The target is a GNAT family acetyltransferase from Eubacteriales.

Target sequence: MEGITLYSIDYYKKSVFKGSYRGMNFRISKDGDEEGKKLLATAWKGPFILEKTKEEPVTMAFNFSDEGLLEADEWLTKQQKLLCPGVGEE

Starting antibody Fv, with heavy and light chains each numbered sequentially: VH: QVQLVQSGAEVKKPGSSVKVSCKASGYTISNFRTHWVRQAPGQGLEWIGYIRLSKGSIEYNQNFKDKATITADESTNTAYMELSSLRSEDTAFYFCARAKDDEDYWGQGTTVTVSS VL: DIQLTQSPSSLSASVGDRVTMSCKSSQSHSYSSLSSFHVAWYQQKPGKAPKLLIYWVNSLASGVPSRFSGSGSGTDFTLTISSLQPEDIATYYCHQRGKINTFGGGTKLEIK

All structures and outcomes below are a model's predictions, untested by experiment.

## Variant 1: heavy Arg33→Tyr

Heavy Arg33 forms salt bridges with target Asp33, Glu34 and Glu35. With tyrosine there, the design ranks far worse, and the starting antibody remains the template, the best design so far. No reliable pose emerges, probably because a neutral ring cannot replace a positive charge shared among three carboxylates.

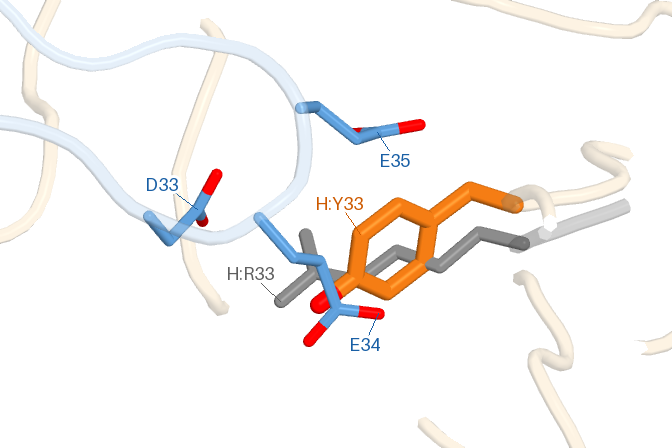
Heavy Arg33→Tyr beside target Asp33, Glu34 and Glu35, with the old side chain gray, the new one orange and target residues blue. Dashes in these pictures mark polar contacts in a single prediction; some don't hold up in repeat predictions, and the text doesn't count them.

## Variant 2: heavy Arg52→Ser + heavy Lys100→Gln

Heavy Arg52 makes a salt bridge to target Glu34, while heavy Lys100 rests against target Glu35. The calculation strongly disfavors the pair and cannot place the antibody with confidence. Removing two positive charges beside an acidic loop is the likely cause, though their effects cannot be separated.

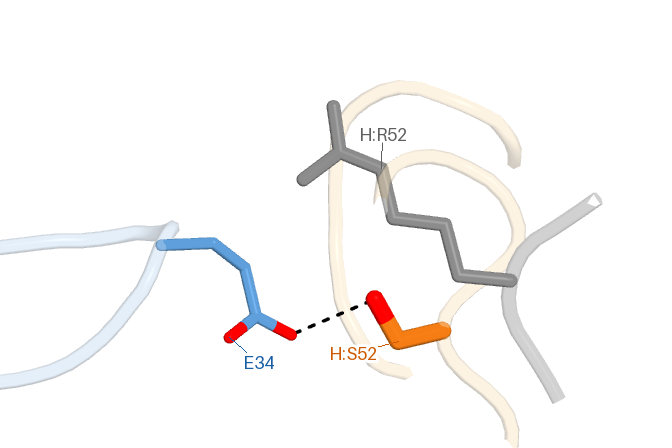
Heavy Arg52→Ser beside target Glu34.

## Variant 3: heavy Ala99→Lys + light Phe37→Tyr

Heavy Ala99 only grazes target Glu35. Light Phe37 lies against target Leu40 and Thr59, and its backbone hydrogen-bonds to target Asp31. The modelled interface improves, making this the new template. Both new residues keep the same contacts. Either extra charge near the acidic loop or the added hydroxyl could be helping.

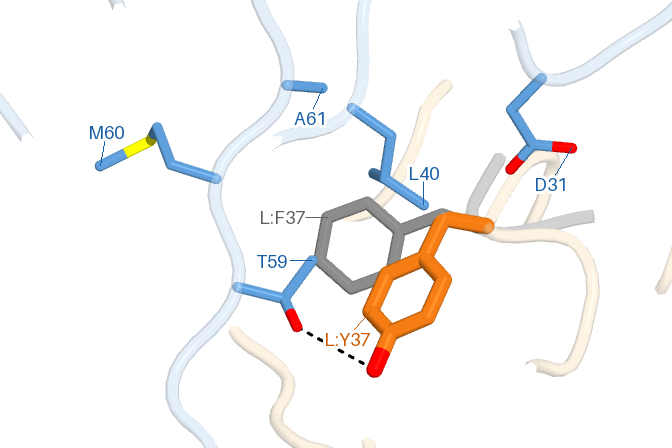
Light Phe37→Tyr with target Asp31, Leu40 and Thr59.

## Variant 4: heavy Arg52→Leu + light Gly98→Glu

Heavy Arg52 pairs with target Glu34, and light Gly98 just reaches target Asp33. This variant ranks far below the template and has no dependable pose. One substitution removes a salt bridge and the other puts an acid near an acid, so either could be responsible.

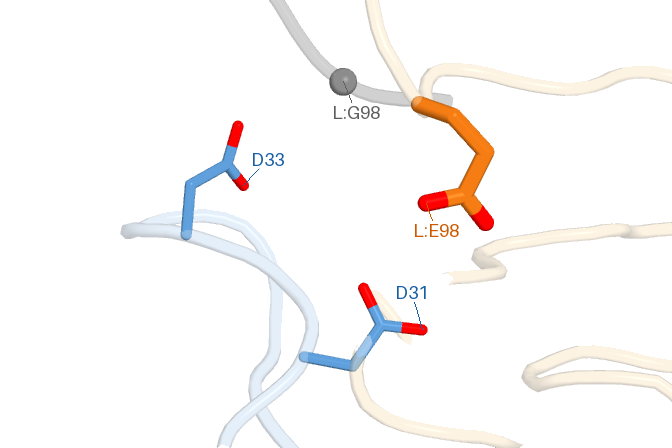
Light Gly98→Glu near target Asp31 and Asp33.

## Variant 5: light Gly98→Ser

Here the glycine next to target Asp33 changes alone, and the modelled interface deteriorates. Serine finds no lasting partner, the pose shifts, and light Tyr37 loses its backbone hydrogen bond to target Asp31. The position may need glycine's small size or backbone freedom.

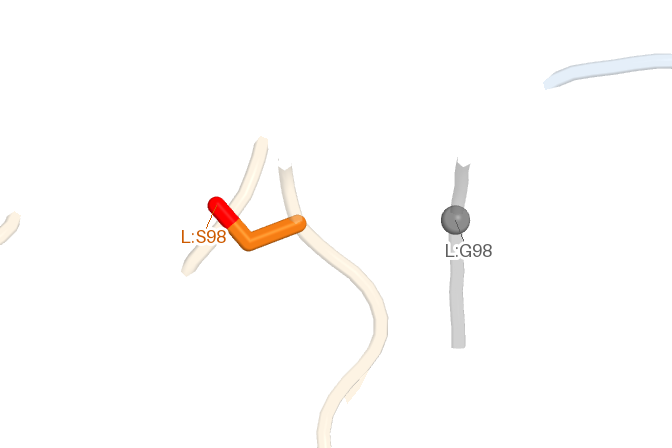
Light Gly98→Ser, with no target residue close enough to show.

## Variant 6: heavy His35→Glu

Heavy His35 sits against target Glu35 and hydrogen-bonds to it. Glutamate is heavily disfavored, leaving the pose uncertain. Replacing a hydrogen-bond partner with a second carboxylate probably turns attraction into repulsion.

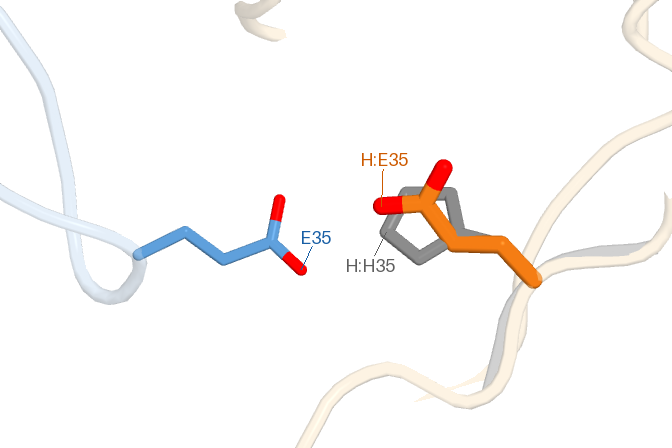
Heavy His35→Glu beside target Glu35.

## Variant 7: light Lys99→Val

Light Lys99 makes only glancing contact with target Asp33. The valine variant ranks far worse, and the model cannot settle on a pose. So little contact hardly explains this, but lysine may attract the acidic loop from a distance.

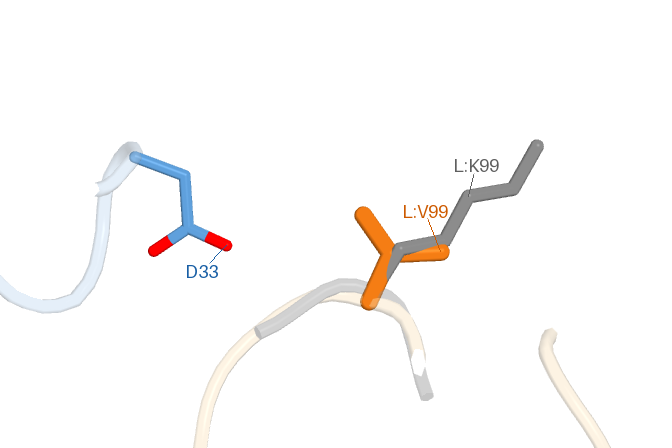
Light Lys99→Val near target Asp33.

## Variant 8: heavy Asp101→Leu

Heavy Asp101 shares a backbone-to-backbone hydrogen bond with target Glu35. The calculation disfavors leucine. That bond survives and the new side chain meets target Gly36 and Lys38, but heavy Lys100 comes away from target Glu35. The added packing apparently does not make up for disturbing this antibody loop.

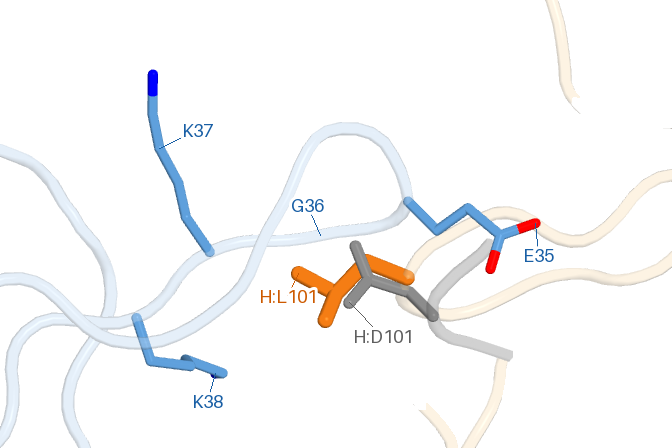
Heavy Asp101→Leu with target Glu35, Gly36, Lys37 and Lys38.

## Variant 9: light Tyr37→Ile

Light Tyr37 covers target Leu40 and Thr59, with its backbone bonded to target Asp31. Isoleucine ranks worse. It holds no consistent contact, and heavy Lys55 and Lys100 lose their packing against the acidic loop. A short, branched side chain probably cannot span the strand surface as an aromatic ring does.

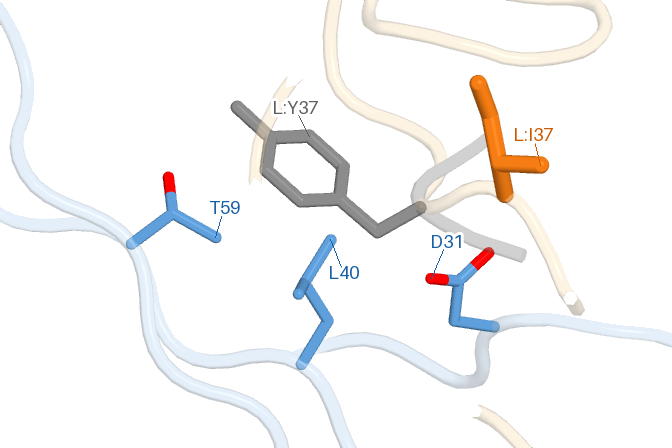
Light Tyr37→Ile with target Asp31, Leu40 and Thr59.

## Variant 10: light His29→Arg

Light His29 has no stable contact with the target. Arginine is favored by the calculation and joins the template. It hydrogen-bonds to the backbone of target Thr53 and Glu55 and leans on target Pro57. Its length and several hydrogen-bond donors likely let it engage a loop that histidine cannot reach.

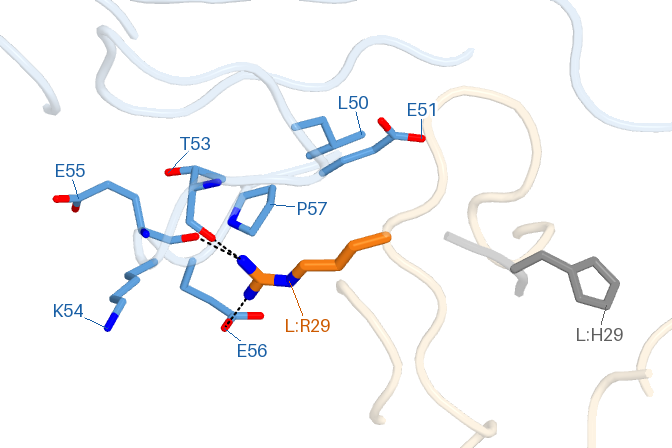
Light His29→Arg with target residues including Thr53, Glu55 and Pro57.

## Variant 11: heavy Asn31→Ser

Heavy Asn31 makes no persistent target contact. With serine, the modelled interface deteriorates. Serine has no partner either, yet light Arg29 loses both bonds to the target backbone, and light Leu34 leaves target Arg27. Local contacts do not explain these distant effects.

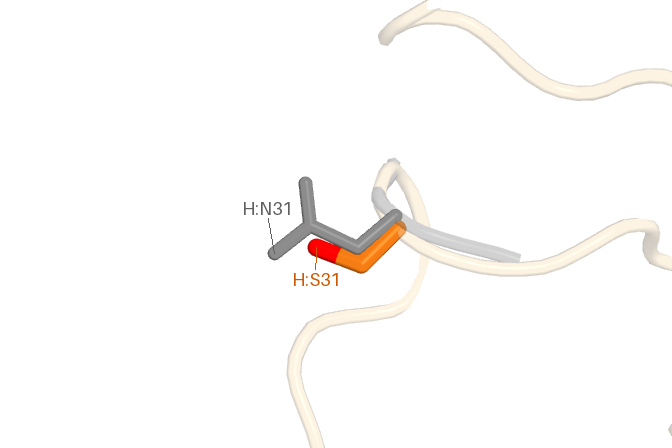
Heavy Asn31→Ser, with no target residue near enough to draw.

## Variant 12: light Gly98→Leu

Light Gly98, at the edge of target Asp33, now receives a bulky hydrophobic side chain. The result ranks far worse, and leucine gains no steady contact. Together with the serine result, this suggests that the site has little room or needs a backbone shape suited to glycine.

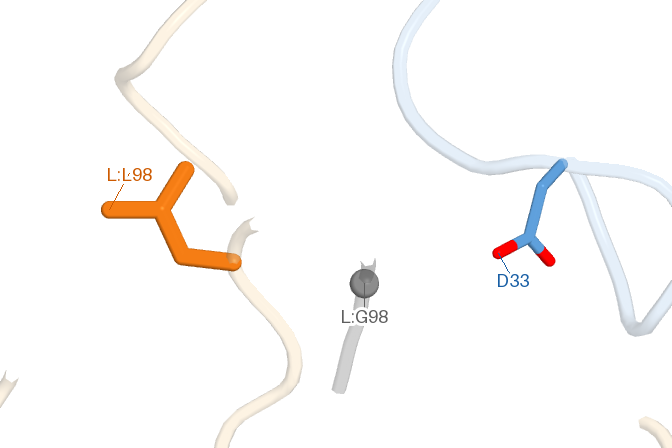
Light Gly98→Leu near target Asp33.

## Variant 13: light Trp56→Ser

Light Trp56 spreads across target Asp31, Gly32, Gly36, Lys37 and Lys38. The modelled interface deteriorates sharply. Serine reaches only target Lys38, and the pose shifts, loosening the heavy chain's packing on target Glu34 despite new contacts elsewhere. The broad indole ring probably braces both ends of the acidic loop.

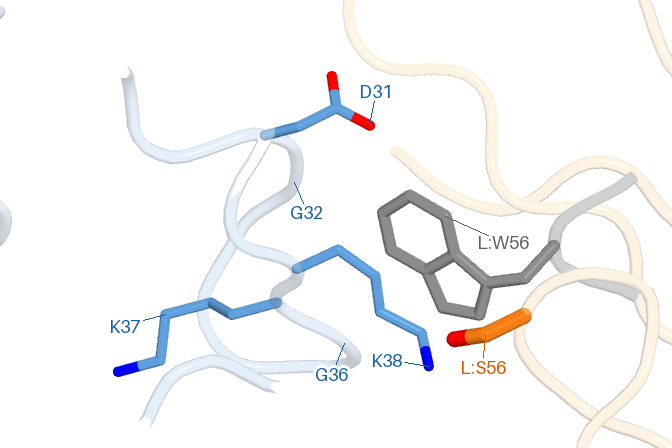
Light Trp56→Ser with target Asp31, Gly32, Gly36, Lys37 and Lys38.

## Variant 14: heavy Arg52→Lys

Heavy Arg52 lies along target Glu34 and forms a salt bridge with it. Lysine is strongly disfavored. It keeps both interactions, but the pose moves and heavy Lys55 loses its own salt bridge to that glutamate. Charge alone seems insufficient: arginine's reach and flat guanidinium group may set the geometry for its neighbors.

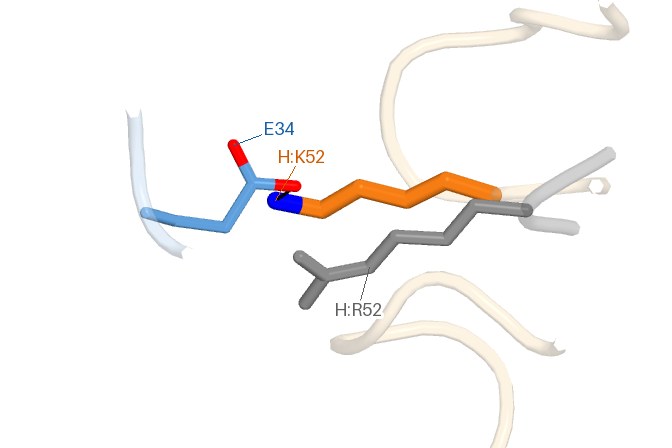
Heavy Arg52→Lys beside target Glu34.

## Variant 15: heavy Lys55→Glu + light Trp56→Arg

Heavy Lys55 pairs with target Glu34, and light Trp56 covers the residues flanking the acidic loop. The combination ranks far worse and yields no trustworthy pose. Charge reversal beside a glutamate and loss of the indole are both plausible causes.

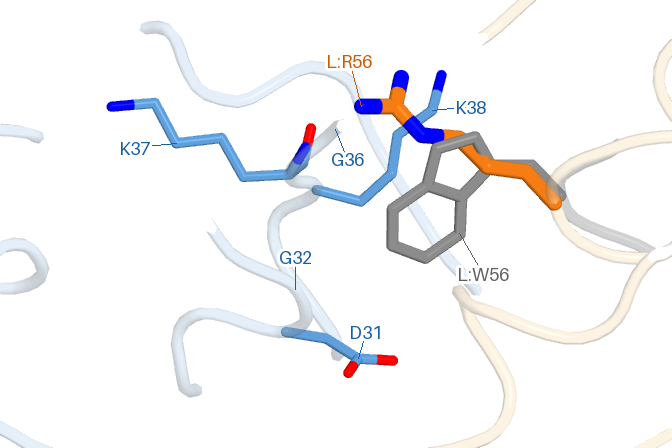
Light Trp56→Arg with target Asp31, Gly32, Gly36, Lys37 and Lys38.

## Variant 16: heavy Lys99→Phe

Heavy Lys99 only brushes target Glu35. Phenylalanine ranks better and is carried into the template. Its own contact is equally slight, but light Ser30 gains a hydrogen bond to target Glu51, light Tyr31 meets target Leu40, and the light Ser32 backbone bonds to target Asp31. Light Leu34 parts from target Arg27. The ring may act indirectly through packing within the antibody, and positive charge appears unnecessary here.

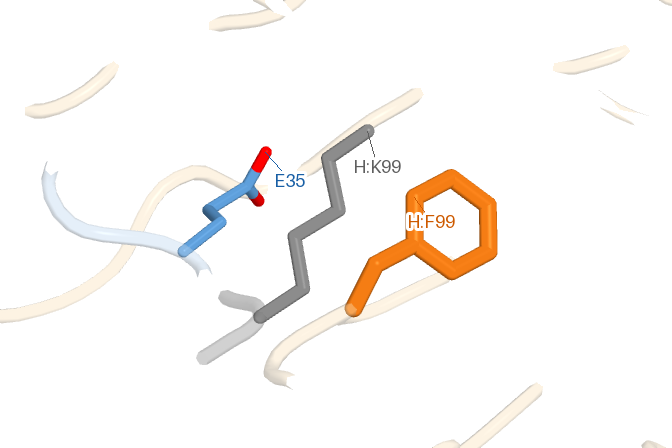
Heavy Lys99→Phe near target Glu35.

## Variant 17: light Arg29→Lys

In this template, light Arg29 hydrogen-bonds to the backbone of target Leu50 and Thr53 and rests on target Leu50 and Pro57. The calculation disfavors lysine. The packing remains but the hydrogen bonds disappear, suggesting that a single amino group cannot bridge backbone carbonyls as guanidinium does.

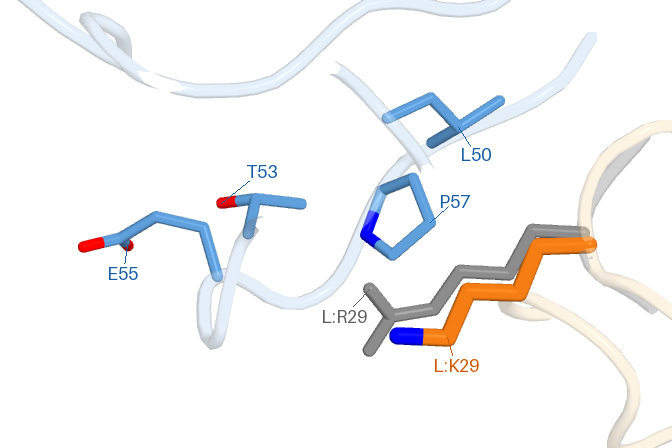
Light Arg29→Lys with target Leu50, Thr53, Glu55 and Pro57.

## Variant 18: light Tyr31→Ser

Light Tyr31 presses against target Leu40. The serine variant ranks worse. The smaller residue merely skims target Arg27, while light Arg29, Ser30 and Ser32 each lose a hydrogen bond to the target. The ring likely holds this light-chain loop in position.

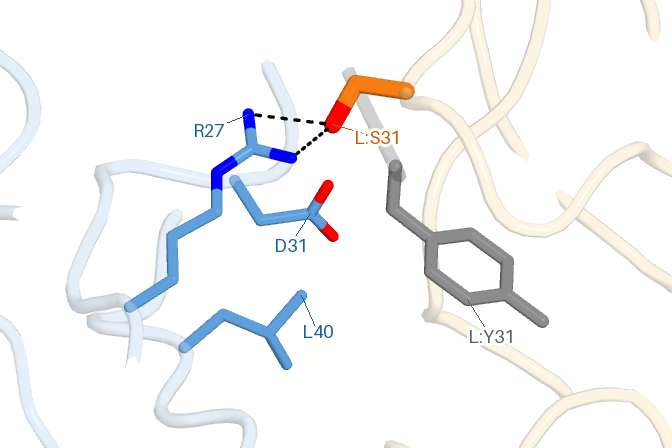
Light Tyr31→Ser with target Arg27, Asp31 and Leu40.

## The final design and what the target wants

The best design is variant 16, which ranks far better than the start and carries heavy Ala99→Phe + light His29→Arg + light Phe37→Tyr.

Final sequence: VH: QVQLVQSGAEVKKPGSSVKVSCKASGYTISNFRTHWVRQAPGQGLEWIGYIRLSKGSIEYNQNFKDKATITADESTNTAYMELSSLRSEDTAFYFCARFKDDEDYWGQGTTVTVSS VL: DIQLTQSPSSLSASVGDRVTMSCKSSQSRSYSSLSSYHVAWYQQKPGKAPKLLIYWVNSLASGVPSRFSGSGSGTDFTLTISSLQPEDIATYYCHQRGKINTFGGGTKLEIK

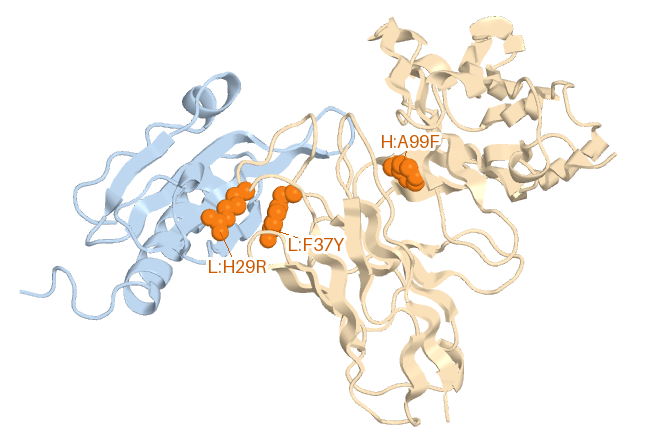
The final complex, with the target pale blue, the antibody pale orange and side chains that differ from the start as orange spheres.

The predictions favor positive charges and hydrogen-bond donors around target Asp33, Glu34 and Glu35. Heavy Arg33, His35, Arg52, Lys55 and Lys100 supply them, with arginine preferred over lysine at heavy 52. Nearby, the calculation favors keeping heavy Asp101, light Gly98 and light Lys99, and placing phenylalanine at heavy 99, although the last three scarcely touch the target.

Around that charged center, the model prefers aromatic rings: light Trp56 across the ends of the acidic loop, and light Tyr31 and Tyr37 against target Leu40. At light 29 it favors arginine, which extends the interface by bonding to the target's backbone.

The predictions argue against adding acids or removing salt bridges beside the acidic loop, shrinking the aromatic residues, giving light Gly98 a side chain, or treating lysine as interchangeable with arginine.